The starting design was an antibody Fv set against an HD domain-containing protein from Dielma fastidiosa.

Target: MNRYEEIKKIADRYYNGIENDENRALCFEHSQAVADCAKEIAEKENYNPELVQIAGYLHDCAQYLEHGHHHAFRSSVMARDMLVSSALFSTEEIHRIMNSIARHSDKDRVDGICDEILKNADLLAKKRCGDELSDAAMERIKNYL

Starting design: VH: EVQLQQSGPVLVKPGASVKISCKASGYTFTDYKMHWVRQSNGKSLEWIGRIRARDGVTSYKHNFKDKASLTVDKSSSTAYMELHSLTSEDSAVYYCARNLGRYWGQGTTLTVSS VL: QAVVTQESALTTSPGETVTLTCRSSTGEVTDDDDANWVQEKPDHLFTGLIAGTSTRTPGVPARFSGSLIGDKAALTITGAQTEDEAIYFCALDYLFEGVFGGGTKLTVL

In silico complex, binder last:
Amino acid sequence: MNRYEEIKKIADRYYNGIENDENRALCFEHSQAVADCAKEIAEKENYNPELVQIAGYLHDCAQYLEHGHHHAFRSSVMARDMLVSSALFSTEEIHRIMNSIARHSDKDRVDGICDEILKNADLLAKKRCGDELSDAAMERIKNYL
Amino acid sequence: EVQLQQSGPVLVKPGASVKISCKASGYTFTDYKMHWVRQSNGKSLEWIGRIRARDGVTSYKHNFKDKASLTVDKSSSTAYMELHSLTSEDSAVYYCARNLGRYWGQGTTLTVSS
Amino acid sequence: QAVVTQESALTTSPGETVTLTCRSSTGEVTDDDDANWVQEKPDHLFTGLIAGTSTRTPGVPARFSGSLIGDKAALTITGAQTEDEAIYFCALDYLFEGVFGGGTKLTVL
């Protein structure tokens, strides 16, 4: 049983409901890119990639599905609902994923290793996608480029 | 040094189409997105859309979706914006920008006059 | 749809510190909104000042700084100079689109 693939199936049902074709494509592309970058960074840091890969796939879900500000917190709540509905995760695992998602936007803080992997994965995916990053953001990810 | 060199001013009649170019130099063109912005006589700035140079993926502001078409030519490091079905309300200065807070082209004045 | 609001005009004097603000109708401006600041001088000369909320473009004088203050993005000019008289636009770069404010005309007397 691959829990990451099961969560992708659940999340993909919501993402497929996005009416705008461009937004739907961006959602799938970015969600997959951050999940992939999170796995890459986790493996380099000798950290089990499963939970952070799941966090990466879900991290922006509220931004794509609801639009608006404070998407990190709202995404953590949507992710909780998806994770609970799967019945595949412990409460501790759900909180780990939720906390990483809720904190992913605060690049000025240093949090736990799962949290920092997600932050760096988000930045690395954005850089690879053509976004221009701040000097501070580039410093965070320089060793993964 | 990053430079964005836009094509020269254009005077056209209503109903025409026009294609504005933005030639980039001083960086790896395919690593970045290109934004397009216009400034009308009212001094407001309007974001038109952006294109990812790597693969041509676009995003448009809703009201420009049928007005503008963004493309890139990777071999010449040039971004293009084609504007369709022009009216006098489209008269403005049009800009390309690699990042809205960093590098802007010099602008292209478009005049639509009968 | 989001509306970005700036002060229409501000007046300062050489050597003073002035802060321009940028507010979103959809709520608090955060690091995810990628606040950008661009300066317009006469003859439609646009110069990017700040990207990603706080990062100065190379070559921009150190007196310009970007930050978040409360629920707004802010551009602070520490020790304003007469050549800083210009129109300053902020732009929030949301995932799906960019949105410009109406611009702040800064007068330096």

Numbering runs sequentially along each chain, not by an antibody scheme. The heavy chain faced acidic target residues, with Lys33 pairing with target Asp131, Arg52 and Arg54 with Glu29, and Arg98 and Arg102 with Glu132. Light-chain CDR-L1 lay along target His69 and His71 and near the Ser105–Asp108 loop, while CDR-L3 rested against target Asn23, Gln63, Tyr64 and His67.

All structures and effects on binding here are a model's presumably reasonable guesses, and none was measured. Each candidate was built from and compared with the template, the best design so far.

## Candidate 1: CDR-H2 and CDR-L1

Heavy-chain p.Thr58Ser with light-chain p.Glu28Arg + p.Asp33Glu had a neutral predicted effect. Heavy-chain position 58 still only grazed target Glu22. Light-chain positions 28 and 33 lost their hydrogen bonds to target His69, and light-chain Asp32 let go of His71. These contacts apparently counted for little in this pose, and the template stayed.

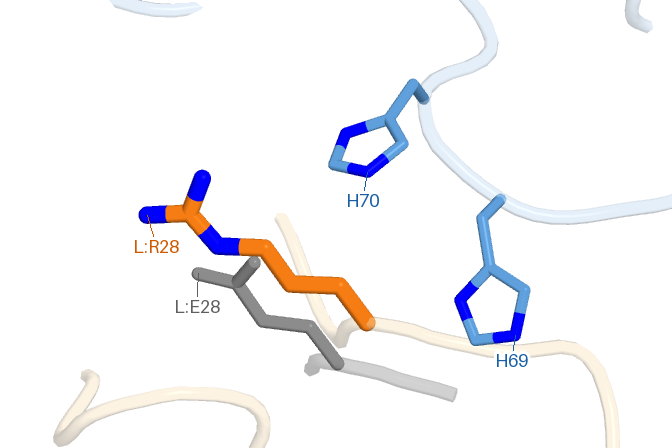
Light-chain p.Glu28Arg near target His69 and His70, with the old side chain gray, the new one orange and target residues blue. The close-ups each come from a single predicted structure, whose polar contacts are dashed; the discussion ignores those that don't recur across predictions.

## Candidate 2: light-chain position 95

Light-chain p.Leu95Thr, in CDR-L3, performed on a par with the template in silico. Threonine kept leucine's contacts with target Gln63 and Tyr64 and added a hydrogen bond to Gln63. The backbone bond from light-chain Glu28 to target His69 disappeared, perhaps offsetting that gain.

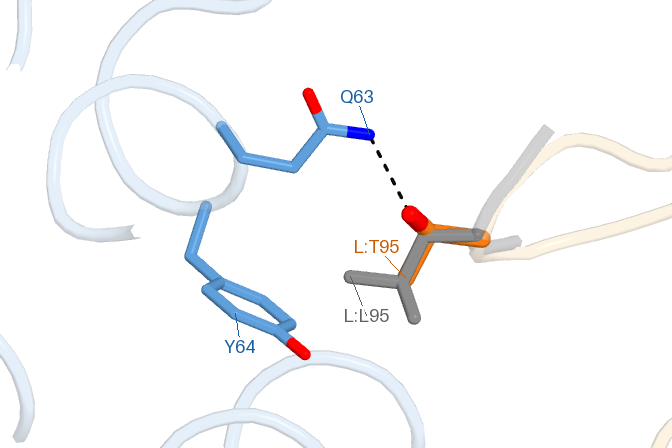
Light-chain p.Leu95Thr with target Gln63 and Tyr64.

## Candidate 3: light-chain position 96

For light-chain p.Phe96Ile, the predicted effect was negligible. The CDR-L3 ring had lain against target Asn23, Tyr64 and His67, whereas isoleucine met Glu22, Asn23 and Leu26. One hydrophobic side chain seemed able to replace another, though phenylalanine stayed in the template.

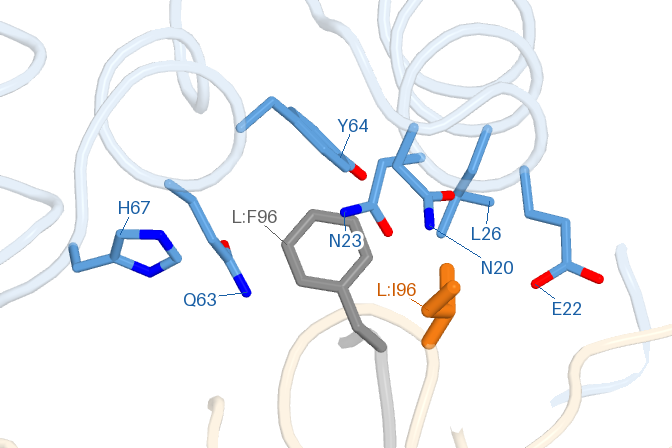
Light-chain p.Phe96Ile among target Asn23, Leu26, Tyr64 and His67.

## Candidate 4: light-chain position 94

Light-chain p.Tyr94Phe made no appreciable difference in silico. Removing this CDR-L3 hydroxyl ended both the hydrogen bond and the ring contact with target His69, suggesting that neither was essential. The edit was not kept.

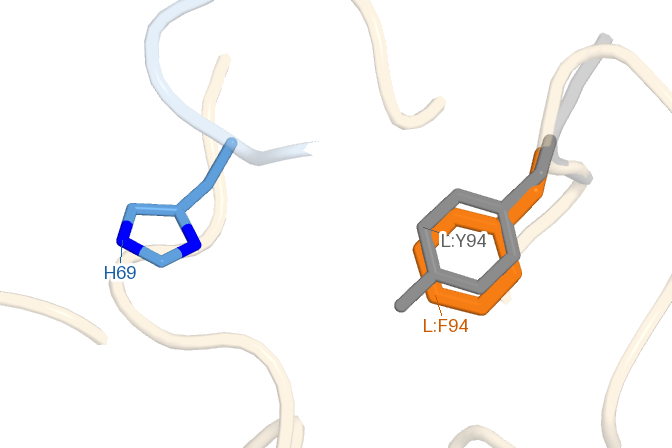
Light-chain p.Tyr94Phe beside target His69.

## Candidate 5: light-chain position 27

With light-chain p.Gly27Ala, the predicted effect was strongly positive, and the candidate became the template. Like glycine, alanine only skimmed the target, but its CDR-L1 neighbours found new partners. Light-chain Thr26 bonded backbone to backbone with target Gly68, Glu28 bonded to the backbone of target His70, and Thr30 settled against target Ser105, although Asp32 left target His71. Replacing glycine restricts backbone freedom, which may have favored a better-fitting loop shape.

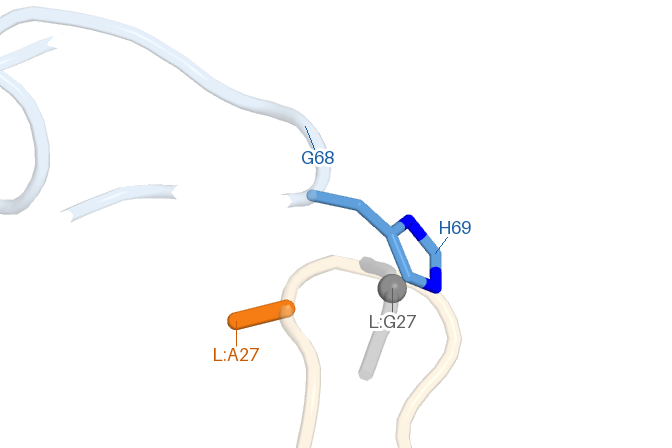
Light-chain p.Gly27Ala near target Gly68 and His69, with the old binder laid onto the new pose.

## Candidate 6: light-chain position 31

Light-chain p.Asp31Asn outperformed the template in silico and was carried forward. This CDR-L1 aspartate had bonded to the backbone of target Lys107 and Asp108, but its charge sat close to Asp106 and Asp108. Asparagine, similar in shape but neutral, hydrogen-bonded to Asp108, so relief of repulsion was the likely benefit. Light-chain Ser24 also gained a backbone bond to target His69.

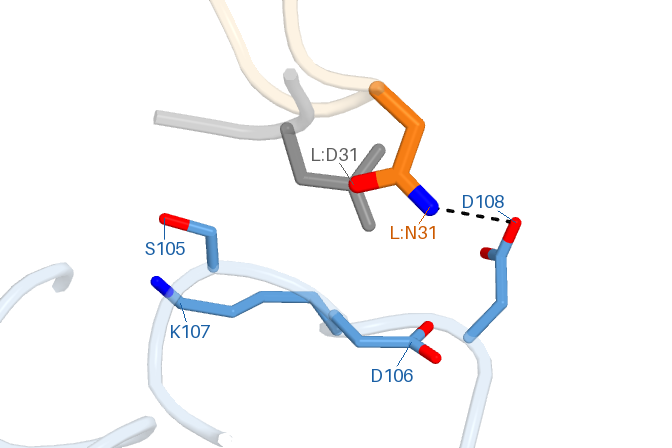
Light-chain p.Asp31Asn against the target loop from Ser105 to Asp108.

## Candidate 7: CDR-H2 and CDR-L2

Heavy-chain p.Arg54His + p.Thr58Ser with light-chain p.Gly52Lys underperformed badly in silico. The heavy-chain edits removed hydrogen bonds to the backbone of target Arg128 and to Glu22. Light-chain Lys52 reached target Glu132 and Leu133, which glycine had not, but light-chain Glu28 lost its bonds to target His71. The losses presumably outweighed the gains, though no single edit could be blamed.

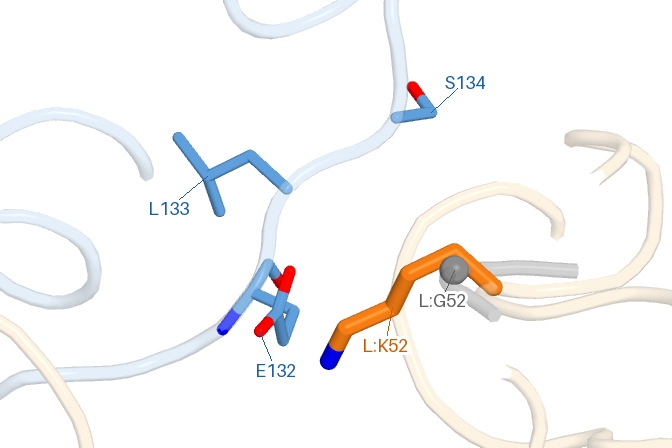
Light-chain p.Gly52Lys with target Glu132, Leu133 and Ser134.

## Candidate 8: light-chain position 28

The predicted effect of light-chain p.Glu28Lys was strongly negative. Glutamate had bonded to the backbone of target His70 and His71 and to the His71 side chain. Lysine, which cannot accept such bonds with its side chain, merely brushed His69, and the backbone bonds of light-chain Ser24 and Thr26 went too. Arginine had been tolerated here in candidate 1, probably because glutamate had not yet formed this network.

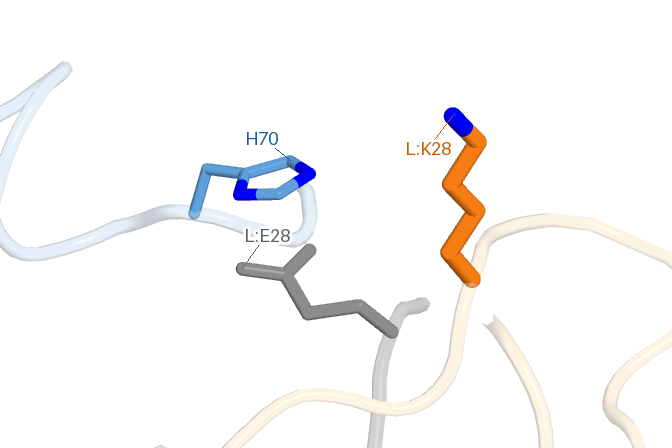
Light-chain p.Glu28Lys near target His70, with the old binder laid onto the new pose.

## Candidate 9: CDR-H1 and CDR-L1

Heavy-chain p.Asp31Lys with light-chain p.Thr26Ser + p.Ala27Leu had a positive predicted effect, and all three edits entered the template. Their own contacts hardly changed and did not explain the gain. Heavy-chain Lys31 grazed target Gly130, light-chain Ser26 kept the bond to Gly68, and light-chain Leu27 skimmed His69. Elsewhere, light-chain Glu28, Asn31 and Thr55 gained contacts with target His69, Lys107 and Ser134, respectively.

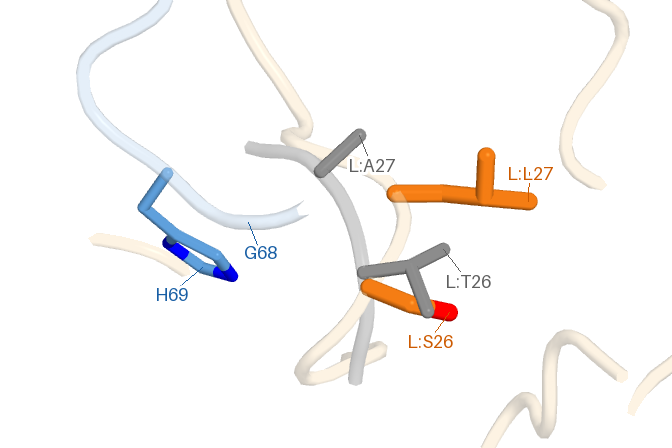
Light-chain p.Thr26Ser + p.Ala27Leu beside target Gly68 and His69.

## Candidate 10: CDR-L1 and CDR-L2

Light-chain p.Ser26Thr + p.Glu28Asp + p.Thr55Ser roughly matched the template in silico and was not adopted. Light-chain Asp28 preserved glutamate's bonds to target His70 and His71, suggesting that the carboxylate mattered more than its reach. Light-chain Thr26 lost the bond to target Gly68, while Ser55 bonded to the side chain of target Asp135 instead of its backbone.

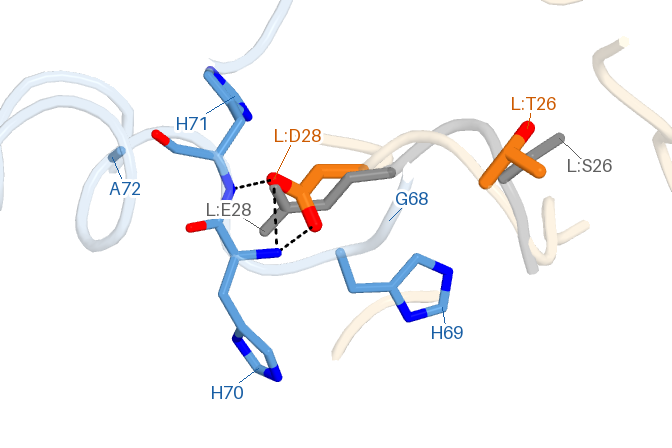
Light-chain p.Glu28Asp + p.Ser26Thr along target Gly68 to Ala72.

## Candidate 11: CDR-H1, CDR-H2 and CDR-L1

Heavy-chain p.Tyr32Gly + p.Arg54Met with light-chain p.Asn31Asp underperformed in silico. Heavy-chain Gly32 had no ring to lay against target Glu132, and Met54 lost the bond to the backbone of target Arg128. At light-chain position 31, hydrogen bonds to target Asp106, Lys107 and Asp108 gave way to a negative charge beside the aspartates. Each change could have contributed.

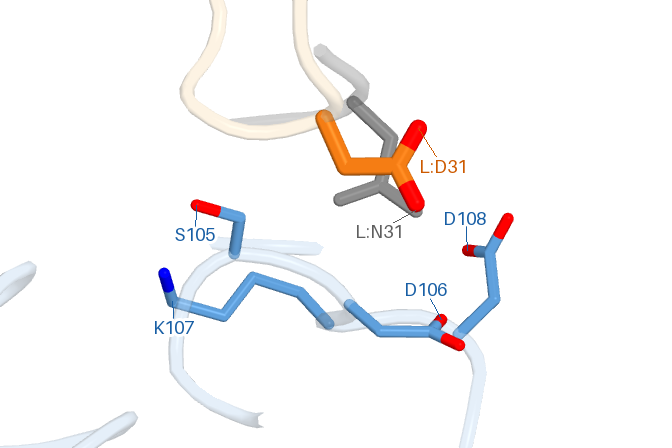
Light-chain p.Asn31Asp facing target Ser105, Asp106, Lys107 and Asp108.

## Candidate 12: CDR-H1, CDR-H3 and CDR-L1

For heavy-chain p.Lys33Asn + p.Arg102Tyr with light-chain p.Ser26Asn, the predicted effect was severely negative. The model could not place this binder reliably, so its new contacts were unknown. In the template, heavy-chain Lys33 and Arg102 had formed salt bridges with target Asp131 and Glu132, and light-chain Ser26 had bonded to Gly68. Removing positive charge opposite this acidic loop was a plausible but unproven cause.

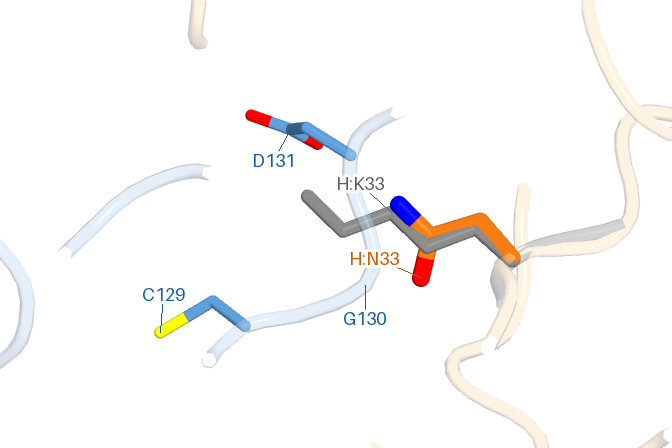
Heavy-chain p.Lys33Asn near target Cys129, Gly130 and Asp131, with the variant laid onto the earlier design's pose.

## Candidate 13: light-chain position 28

Light-chain p.Glu28Asn fell short of the template in silico. Asparagine still touched target His69 and bonded to the His70 backbone, but lost the bonds to His71. Since the similarly sized aspartate had kept them, the missing carboxylate was the likelier cause than the shorter side chain.

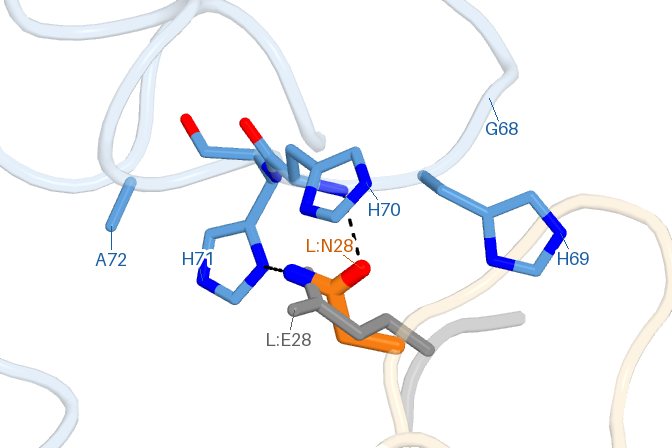
Light-chain p.Glu28Asn along target Gly68 to Ala72.

## Candidate 14: CDR-L1 and CDR-L3

Light-chain p.Asp33Pro + p.Leu95Arg + p.Phe96Tyr had a large negative predicted effect. Light-chain Arg95 gained a salt bridge to target Asp60 and hydrogen bonds to His30, Gln63 and Tyr64, but left Leu26 and brought its charge near Lys126. Light-chain Tyr96 bonded to target His67 while abandoning Leu26, Cys27 and Tyr64. Light-chain Pro33 made no lasting contact and may have distorted CDR-L1, where Glu28 lost target His70. The new polar bonds apparently could not compensate.

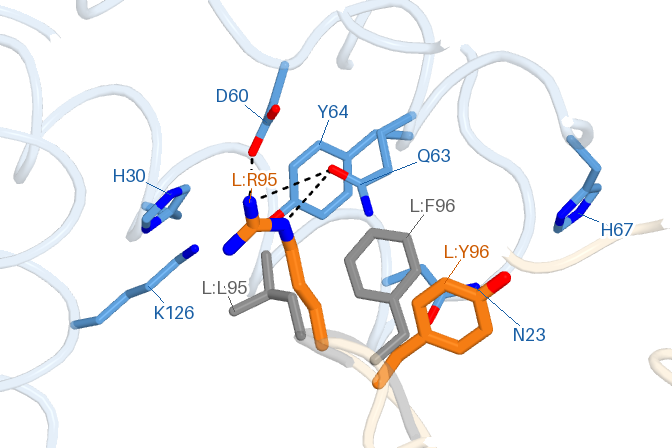
Light-chain p.Leu95Arg + p.Phe96Tyr among target Asn23, His30, Asp60, Tyr64, His67 and Lys126.

## Candidate 15: CDR-L1 and CDR-L2

Light-chain p.Leu27Gly + p.Asn31Asp + p.Thr55Ser underperformed by a wide margin in silico. With glycine restored, light-chain Ser24 and Ser26 lost their backbone bonds to target His69 and Gly68. Light-chain Asp31 again faced the negative charge of target Asp108, and Ser55 lost hold of target Asp135. The result agreed with candidates 5 and 6, though it did not separate the edits.

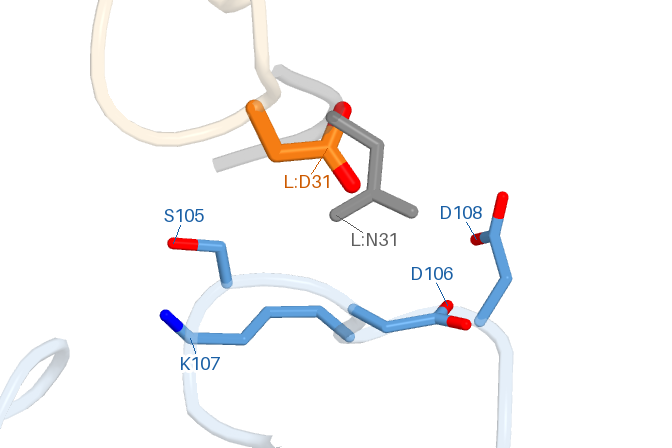
Light-chain p.Asn31Asp beside the target's Ser105–Asp108 loop.

## Candidate 16: CDR-H2, CDR-L1 and CDR-L3

The predicted effect of heavy-chain p.Thr58Lys with light-chain p.Leu27Tyr + p.Phe96Ser was negative. Heavy-chain Lys58 lost the hydrogen bond to target Glu22 and formed no salt bridge in its place. Light-chain Tyr27, like leucine, remained peripheral. Light-chain Ser96 bonded to target Asn23 but gave up Leu26, Cys27 and Tyr64, and light-chain Leu95 slipped off Leu26 and His30. Reduced hydrophobic contact may have been part of the cost.

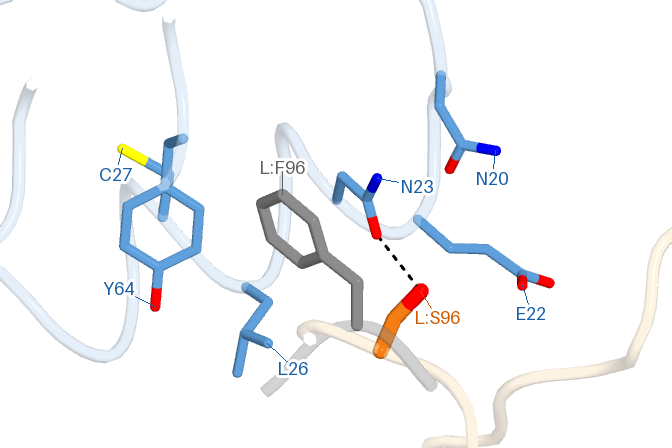
Light-chain p.Phe96Ser with target Glu22, Asn23, Leu26, Cys27 and Tyr64.

## Candidate 17: light-chain position 26

Light-chain p.Ser26Thr had an essentially neutral predicted effect, and the template stayed. The bond to target Gly68 survived, as suits a contact made through the backbone, although light-chain Asn31 lost its bond to target Lys107. The gain in candidate 9 therefore probably came from its other edits.

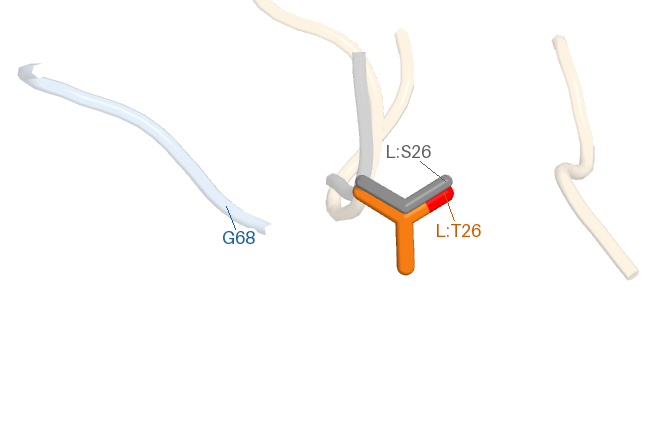
Light-chain p.Ser26Thr beside target Gly68.

## The final design and the target's preferences

Candidate 9 was the best overall. It carried heavy-chain p.Asp31Lys and light-chain p.Thr26Ser + p.Gly27Leu + p.Asp31Asn, far outperformed the start in silico, and had a confidently predicted interface.

Final design: VH: EVQLQQSGPVLVKPGASVKISCKASGYTFTKYKMHWVRQSNGKSLEWIGRIRARDGVTSYKHNFKDKASLTVDKSSSTAYMELHSLTSEDSAVYYCARNLGRYWGQGTTLTVSS VL: QAVVTQESALTTSPGETVTLTCRSSSLEVTNDDDANWVQEKPDHLFTGLIAGTSTRTPGVPARFSGSLIGDKAALTITGAQTEDEAIYFCALDYLFEGVFGGGTKLTVL

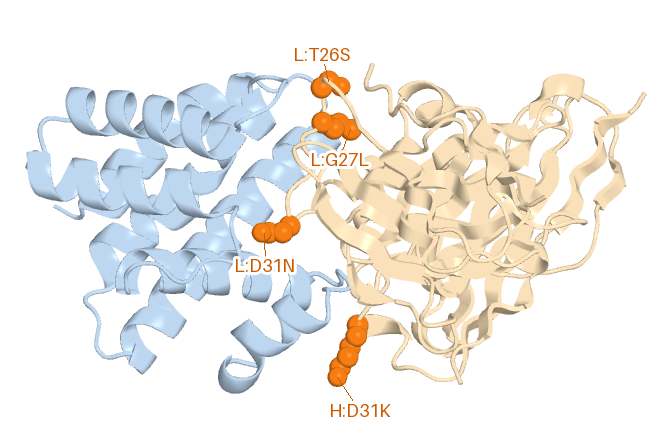
The whole final complex, with the target pale blue, the binder pale orange and side chains that differ from the start as orange spheres.

The clearest predicted preferences lay in CDR-L1. Along target Gly68–His71, the predictions favored alanine or leucine over glycine at light-chain position 27, a carboxylate at 28, and either serine or threonine at 26. Opposite target Asp106 and Asp108, they favored neutral asparagine at light-chain position 31.

Less certainly, because the evidence came from combined edits, they favored keeping hydrophobic light-chain Leu95 and Phe96 against target Leu26 and Tyr64, although threonine at 95 and isoleucine at 96 were each tolerated in the starting design. The same caution applied to keeping heavy-chain Lys33, Tyr32 and Arg102 at target Asp131 and Glu132, Arg54 at Arg128, and Thr58 at Glu22. Heavy-chain Arg52 and Arg98 also formed salt bridges but were never varied.

The changes to avoid, by these predictions, were glycine at light-chain position 27, lysine or asparagine at 28 once it had engaged the histidines, and aspartate at 31. Stripping positive charge from the heavy-chain face or trading CDR-L3's hydrophobic contacts for polar ones also looked risky.